Client: My antibody fragment covers a patch of helix, strand and loop on the quinol monooxygenase YgiN.

The target sequence: MSRYGMNVKFTAQPGQREALADILLEAAELARPDRDCELYIVHVSDTEPDTIWVNEVWSSKDAHDAALALEETRASIQRAMPLIAGVEAISLLPLGGKGL

The starting antibody: VH: EVQLVESGGGLVQPGGSLRLSCAASGFTSDVFNTHWVRQAPGKGLEWVAGILELFRLIYYADSVKGRFTISADTSKNTAYLQMNSLRAEDTAVYYCARPNESGMYYFLYWGQGTLVTVSS VL: DIQMTQSPSSLSASVGDRVTITCRASQFVFNSNFAWYQQKPGKAPKLLIYGASNLQSGVPSRFSGSGSGTDFTLTISSLQPEDFATYYCQQGNVALWTFGQGTKVEIK

Backbone model:
């Protein structure tokens, strides 16, 4: 099994970036005890006022998919959806690095 | 280039079942945000169901909840609408539709539609 | 449920006319969640305006969208023969996507 990486760019609705970031940070806290979630970092863009970046590393794609199926994960996504204007995601194969 | 092609429409009696397919090609992403929108003869557009694969979320219009099931097979680049307990008011052209790859809320790509007729 | 009500339901106009179609939402809609479509008989709908005011690629500049919140407008500045069609507004929001009832634009 290979590690699974994801970079996700969220565009928040006008004025909603802080609220969206709070929900994503809650998702990061829910993922903390999950040993298969190796990295989950929420960034706000310094130059684009509505943009949030999330970097994720999982022990496998199956582990990521299993986390998405959890009821509390789905509930967080449903709370976030009204605050999201757009989303772009890139799947990646992590090779390693500091912090991993 | 980019195409959505519906199939599986036809004539069926009330209480019957049909399965519609939406085959996608020419997309550069395998992420499936696919929706079904129907249009009864001489009537307006009605959203029926949506699957947001990136988020593993599925939604239905109230008029079809419990009777219709949307699903996707990413290996075949195909979405499905299983329609059970069909009623006369389900008679419509059924379109599959997708947003662009970054969009979630409106439909850039549409299929040609497939006709479902529910009649005795 | 969010209801989308278009006005008028139909109109007759001549080539060259300015046409205005309105869409009222029963609840607040973010602009990013709002779109306008054109549909010709026997064809699938075609996206015209996304995000309430952004012109989709390939759509003539005589089309424009405006408004926010609960009130949105589609304008055709100078109607052309190919613009005789039915126009739909639409919102997408969590768990619910809703179309207006349509506005039929006919030749006078």

Consultant: All structures and outcomes here are computed, not measured, so any effect on binding may be mistaken. Numbering runs sequentially along each chain. Antibody residues are marked heavy or light; the rest are the target's. Each design is compared with the parent, the best so far.

Client: What do heavy Leu54Phe, Tyr59Leu and Tyr105Ile do?

Consultant: They are expected to hurt. Heavy Phe54 adds packing against Val8 and Phe10, but heavy Ile105 cannot make the tyrosine's hydrogen bonds to the Met81 and Ile84 backbone, which may outweigh that gain.

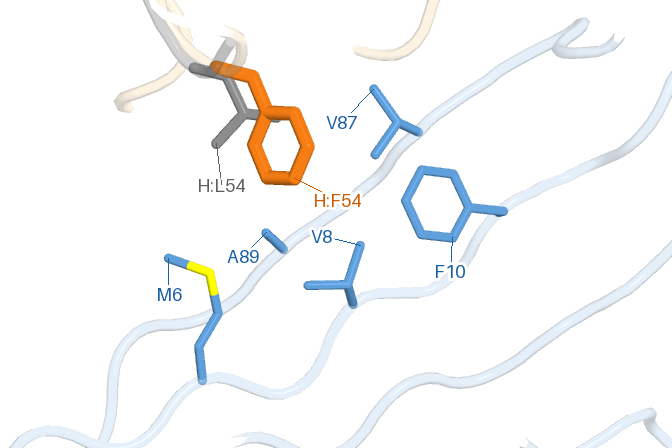
Heavy Leu54Phe near Val8 and Phe10, with the old side chain gray, the new one orange and target residues blue. Each close-up shows one of several predicted models, with close polar atoms joined by dashes; only those that persist from model to model count as bonds in the text.

Client: And heavy Leu52Phe with Tyr105His?

Consultant: This pair is predicted to stabilize the complex and becomes the parent. In CDR-H2, heavy Phe52 packs against Met81, which leucine only grazed. In CDR-H3, heavy His105 preserves polar contact, bonding to the Ile84 and Ala85 backbone. Either could be responsible.

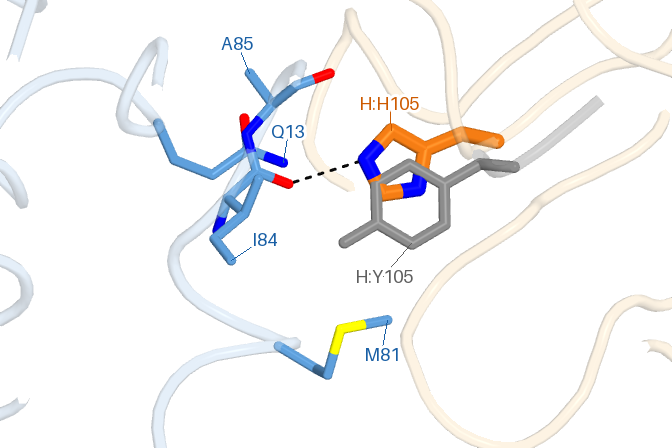
Heavy Tyr105His beside Met81, Ile84 and Ala85.

Client: How about heavy Val31Thr and Ser102Thr with light Phe30Tyr?

Consultant: Little change is expected, so the parent stays. Heavy Thr31 loosens valine's packing along strand residues Val87 to Ala89. Heavy Thr102 keeps the backbone hydrogen bond with Val87, and light Tyr30 lies on Gln13 and Pro14 as phenylalanine did.

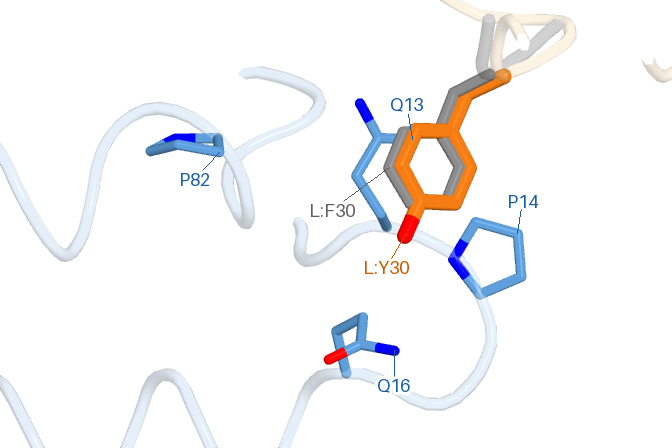
Light Phe30Tyr near Gln13 and Pro14.

Client: What about just heavy Val31Thr and Ser102Thr?

Consultant: Predicted stability again holds level. The same packing loosens and the same bond survives, suggesting that the light tyrosine made little difference there.

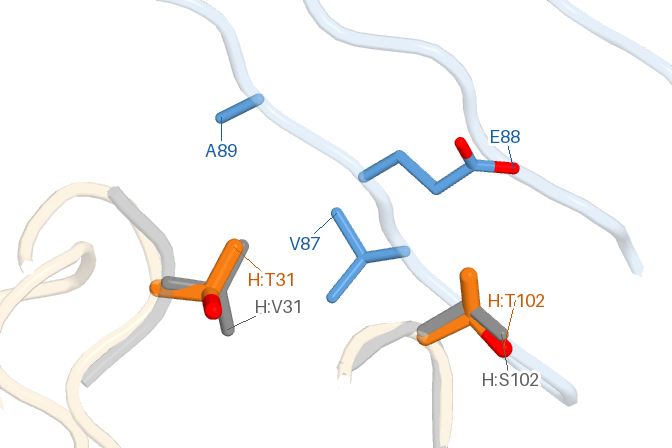
Heavy Ser102Thr and Val31Thr along Val87, Glu88 and Ala89.

Client: Heavy Arg56Leu and Glu101Asp, plus light Phe30Leu?

Consultant: The combination is predicted to destabilize the complex. Heavy Leu56 still touches Leu68 but, being uncharged, forfeits the salt bridge to Asp65. Light Leu30 loses Pro14, while heavy position 101 stays peripheral. Both losses may contribute.

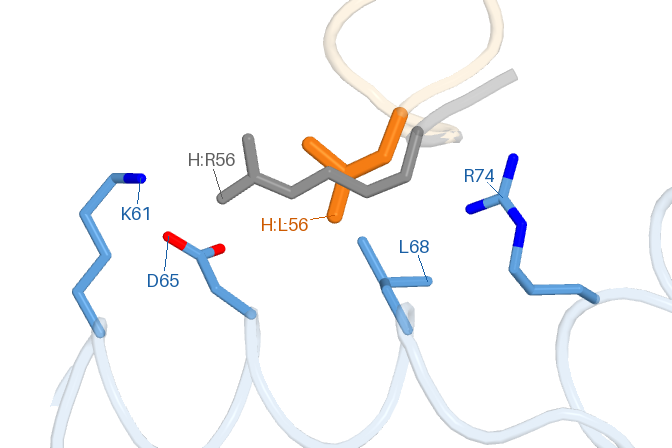
Heavy Arg56Leu near Lys61, Asp65 and Leu68.

Client: Suppose we take heavy Leu57Asn and Ser102Met with light Val94Gln.

Consultant: That is expected to hurt badly. Heavy Asn57 and light Gln94 both lose Met81, plausibly because polar amides suit that greasy surface poorly. Heavy Met102 also gives up the backbone bond with Val87.

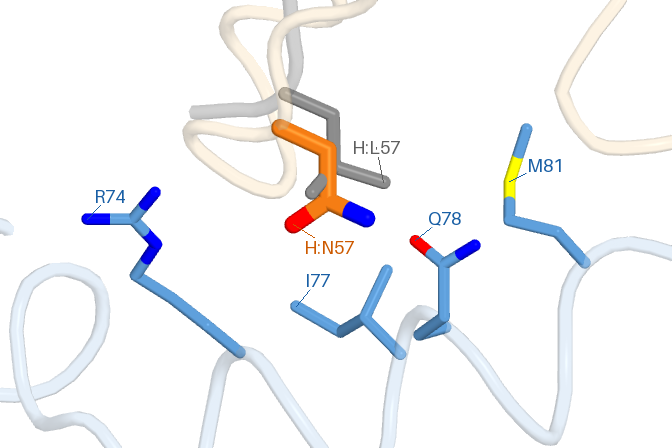
Heavy Leu57Asn beside Ile77, Gln78 and Met81.

Client: What happens with heavy Asp30Pro, Leu57Pro and Tyr59Pro?

Consultant: The prolines are predicted to destabilize the complex. Heavy Pro30 trades hydrogen bonds with Ser91 for packing. Heavy Pro59 reaches Gln78, but heavy Pro57 abandons Ile77, Gln78 and Met81. Proline's rigidity may also distort CDR-H2.

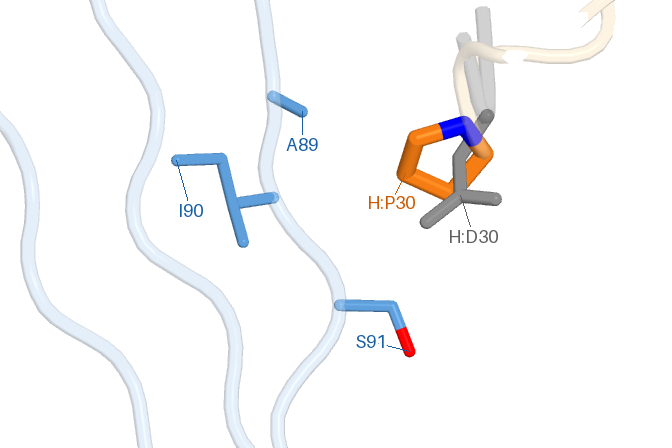
Heavy Asp30Pro near Ala89, Ile90 and Ser91.

Client: And heavy Leu54Arg, Phe55Leu and Leu57Ile?

Consultant: A large destabilization is predicted. Heavy Arg54 hydrogen-bonds to Tyr4 and Ser91 but leaves Val87 and Ala89. Heavy Leu55 no longer reaches Phe10 or Val87, and heavy Ile57 drops Gln78. The new polar bonds apparently cannot replace that packing.

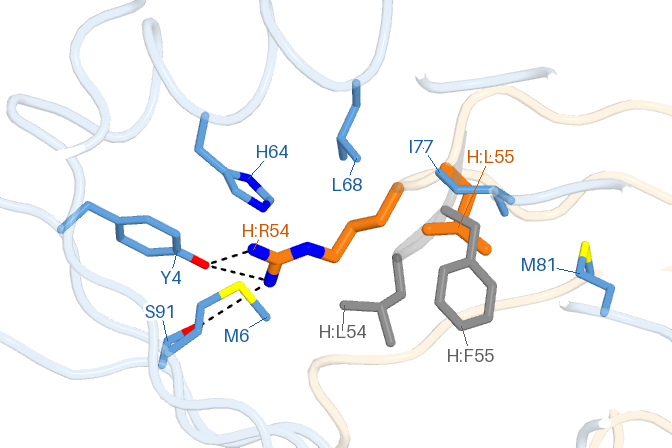
Heavy Leu54Arg and Phe55Leu among Tyr4, Ile77, Met81 and Ser91.

Client: How does heavy Arg56Tyr fare with Met104His?

Consultant: Together they are expected to hurt considerably. Heavy Tyr56 reduces the Asp65 salt bridge to a neutral hydrogen bond. Heavy His104 loses Gly86 and Val87, which the flexible, nonpolar methionine covered.

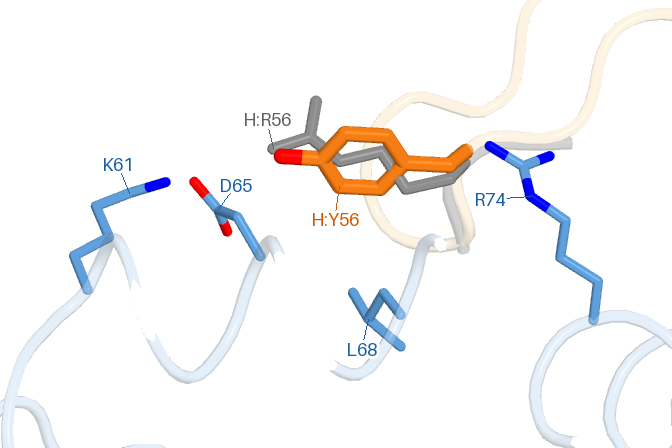
Heavy Arg56Tyr near Asp65 and Leu68.

Client: Heavy Leu57Phe with light Val94Phe?

Consultant: This is expected to neither help nor hurt, so the parent stands. Both rings lose Met81, but heavy Phe57 keeps Ile77 and Gln78 and adds Arg74, perhaps an even exchange along the helix.

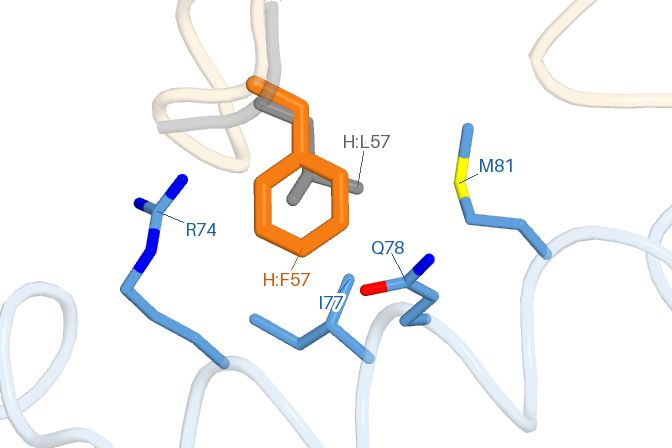
Heavy Leu57Phe along Arg74, Ile77, Gln78 and Met81.

Client: What of heavy Asp30Asn with light Phe30Thr and Asn33Asp?

Consultant: They are expected to hurt. Heavy Asn30 keeps its bond to Ser91's side chain but not its backbone. Light Asp33 still bonds to Gln13, whereas the small light Thr30 surrenders the ring's packing on Gln13 and Pro14, a possible cause.

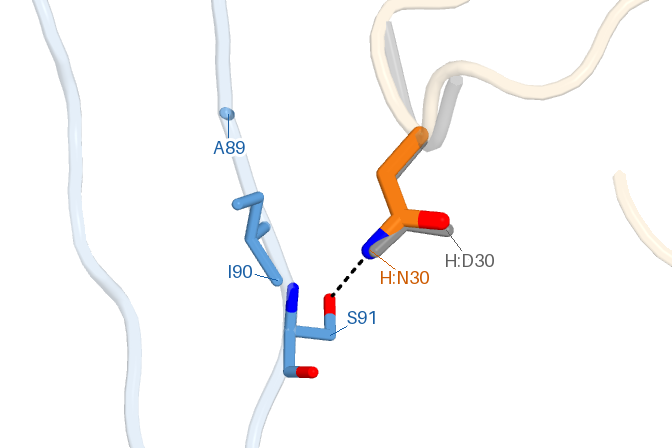
Heavy Asp30Asn beside Ser91.

Client: And heavy Val31Thr with light Phe30Tyr and Ser32Asn?

Consultant: These are expected to help, and all carry forward. Light Asn32 keeps serine's hydrogen bond to Gln13 and, being longer, also packs against Ala85. Heavy Thr31 and light Tyr30 each shed some packing and appeared in a neutral design, so asparagine is the likeliest contributor, though it is not tested alone.

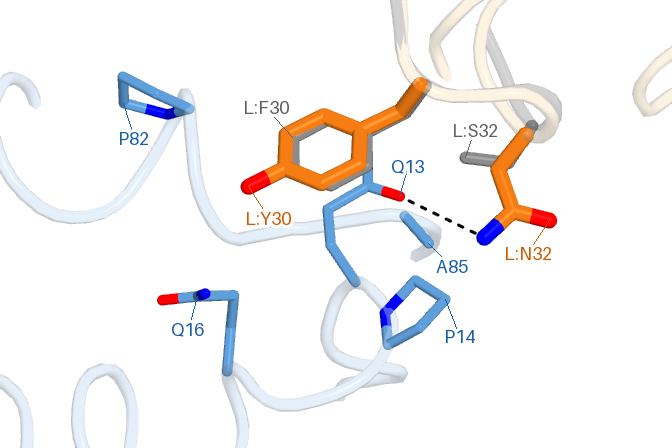
Light Phe30Tyr and Ser32Asn near Gln13 and Ala85.

Client: Heavy Leu54Ala with light Tyr30Lys?

Consultant: The pair is predicted to destabilize the complex greatly. Light Lys30 keeps Gln13 and adds a bond to the Pro82 backbone. Heavy Ala54, however, loses Met6, Val87 and Ala89; a lone methyl group is probably too small for that spot.

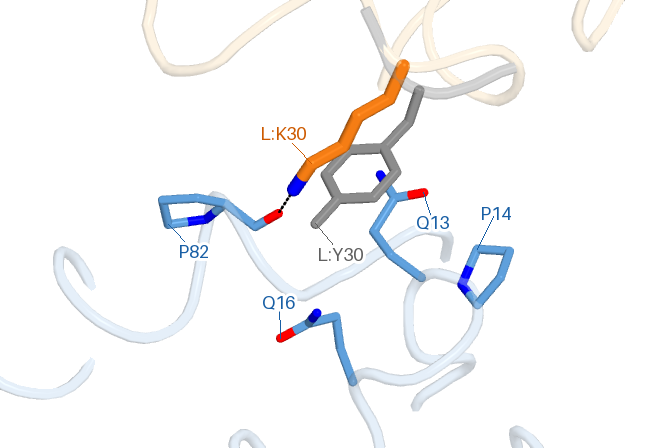
Light Tyr30Lys near Gln13 and Pro82.

Client: What about heavy Ser102Thr with light Leu96Pro?

Consultant: Stabilization is predicted, making this the parent. Heavy Thr102 repeats serine's contacts, and light position 96 has no lasting target contact before or after, so their own contacts don't explain it. Nearby, heavy Leu57 gains Arg74, heavy Tyr59 gains Gln78 and heavy His105 bonds to the Met81 backbone, though some packing is lost. Proline may subtly reshape CDR-L3.

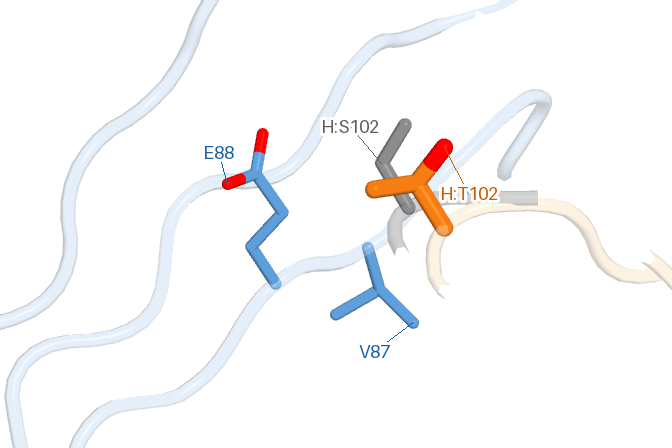
Heavy Ser102Thr beside Val87 and Glu88.

Client: Heavy Leu54Tyr, Leu57Ile and His105Gln?

Consultant: This design is expected to hurt substantially. Heavy Tyr54 keeps leucine's partners, but heavy Ile57 retains only Ile77, perhaps because it branches closer to the backbone. Heavy Gln105 holds the backbone bond to Ile84 but loses the one to Met81.

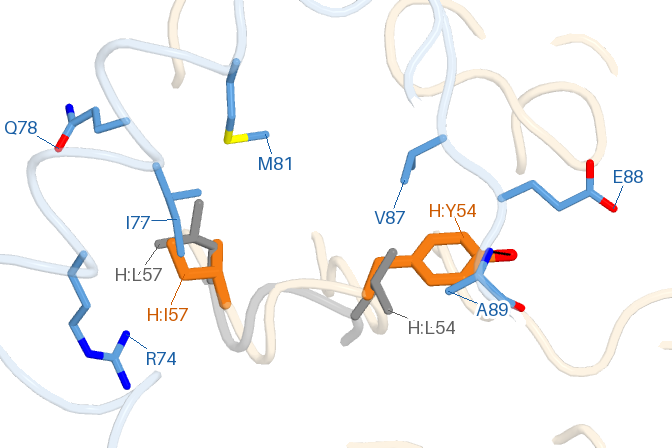
Heavy Leu54Tyr and Leu57Ile near Ile77, Met81, Val87 and Ala89.

Client: And heavy Phe55Val with light Asn33Asp?

Consultant: They are predicted to destabilize the complex sharply. Heavy Phe55 bridges Phe10, Ile77, Met81 and Val87, whereas valine reaches only Ile77. Light Asp33 loses a bond to the Pro82 backbone, probably because it lacks asparagine's hydrogen donor.

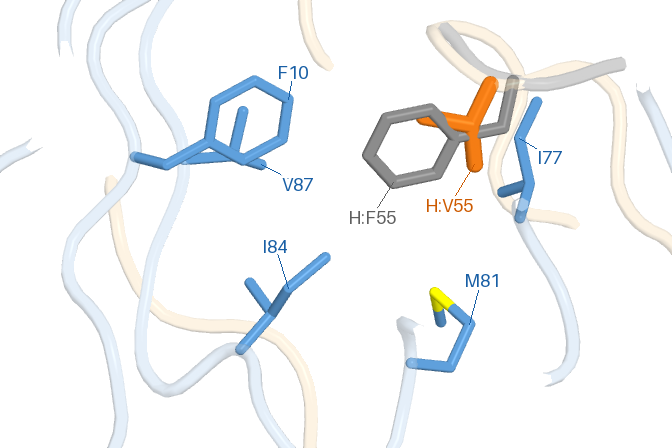
Heavy Phe55Val among Phe10, Ile77, Met81 and Val87.

Client: What do heavy Arg56Gly and Met104Lys do with light Tyr30Lys?

Consultant: They are expected to hurt severely. The predicted pose is too uncertain to describe new contacts. The edits remove Asp65's salt-bridge partner and put charges where methionine and tyrosine packed, any of which could matter.

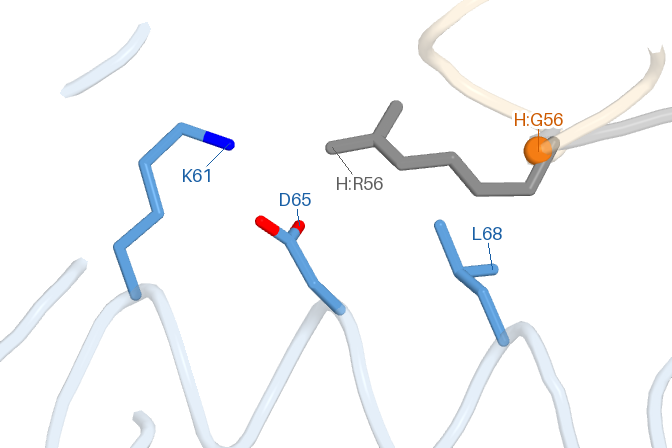
Heavy Arg56Gly near Lys61, Asp65 and Leu68.

Client: Which design comes out best overall?

Consultant: The one carrying heavy Val31Thr, Leu52Phe, Ser102Thr and Tyr105His with light Phe30Tyr, Ser32Asn and Leu96Pro. It is predicted to form a far more stable complex than the starting antibody, with a confidently modelled interface.

Its sequence: VH: EVQLVESGGGLVQPGGSLRLSCAASGFTSDTFNTHWVRQAPGKGLEWVAGIFELFRLIYYADSVKGRFTISADTSKNTAYLQMNSLRAEDTAVYYCARPNETGMHYFLYWGQGTLVTVSS VL: DIQMTQSPSSLSASVGDRVTITCRASQFVYNNNFAWYQQKPGKAPKLLIYGASNLQSGVPSRFSGSGSGTDFTLTISSLQPEDFATYYCQQGNVAPWTFGQGTKVEIK

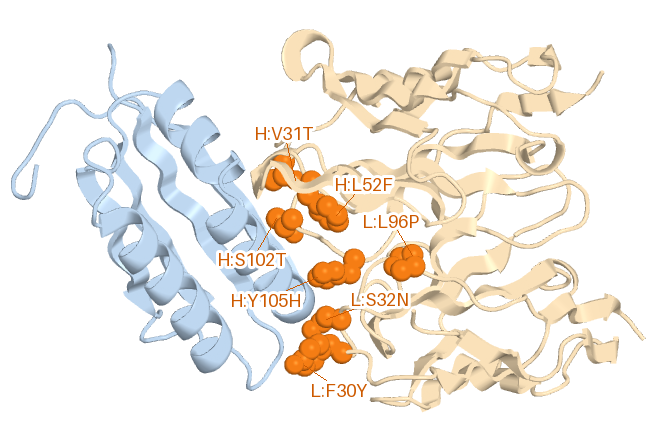
The whole final complex, with the target pale blue, the antibody pale orange and changed side chains as orange spheres.

Client: So what does this target want from a binder?

Consultant: The predictions favor nonpolar coverage of Phe10, Ile77, Met81, Val87 and Ala89: phenylalanine at heavy 52 and 55, leucine at heavy 54, leucine or perhaps phenylalanine at heavy 57, and methionine at heavy 104.

Around that core, they favor heavy Arg56 for Asp65, serine or threonine at heavy 102 for backbone pairing with Val87, and heavy His105 bonding to the Met81 and Ile84 backbone. Near Gln13, they favor a ring at light 30 and asparagines at light 32 and 33.

They disfavor shrinking the core side chains, making them polar or charged, putting prolines in CDR-H2, or losing the salt bridge. Because the edits come in groups, each single-position preference remains an inference.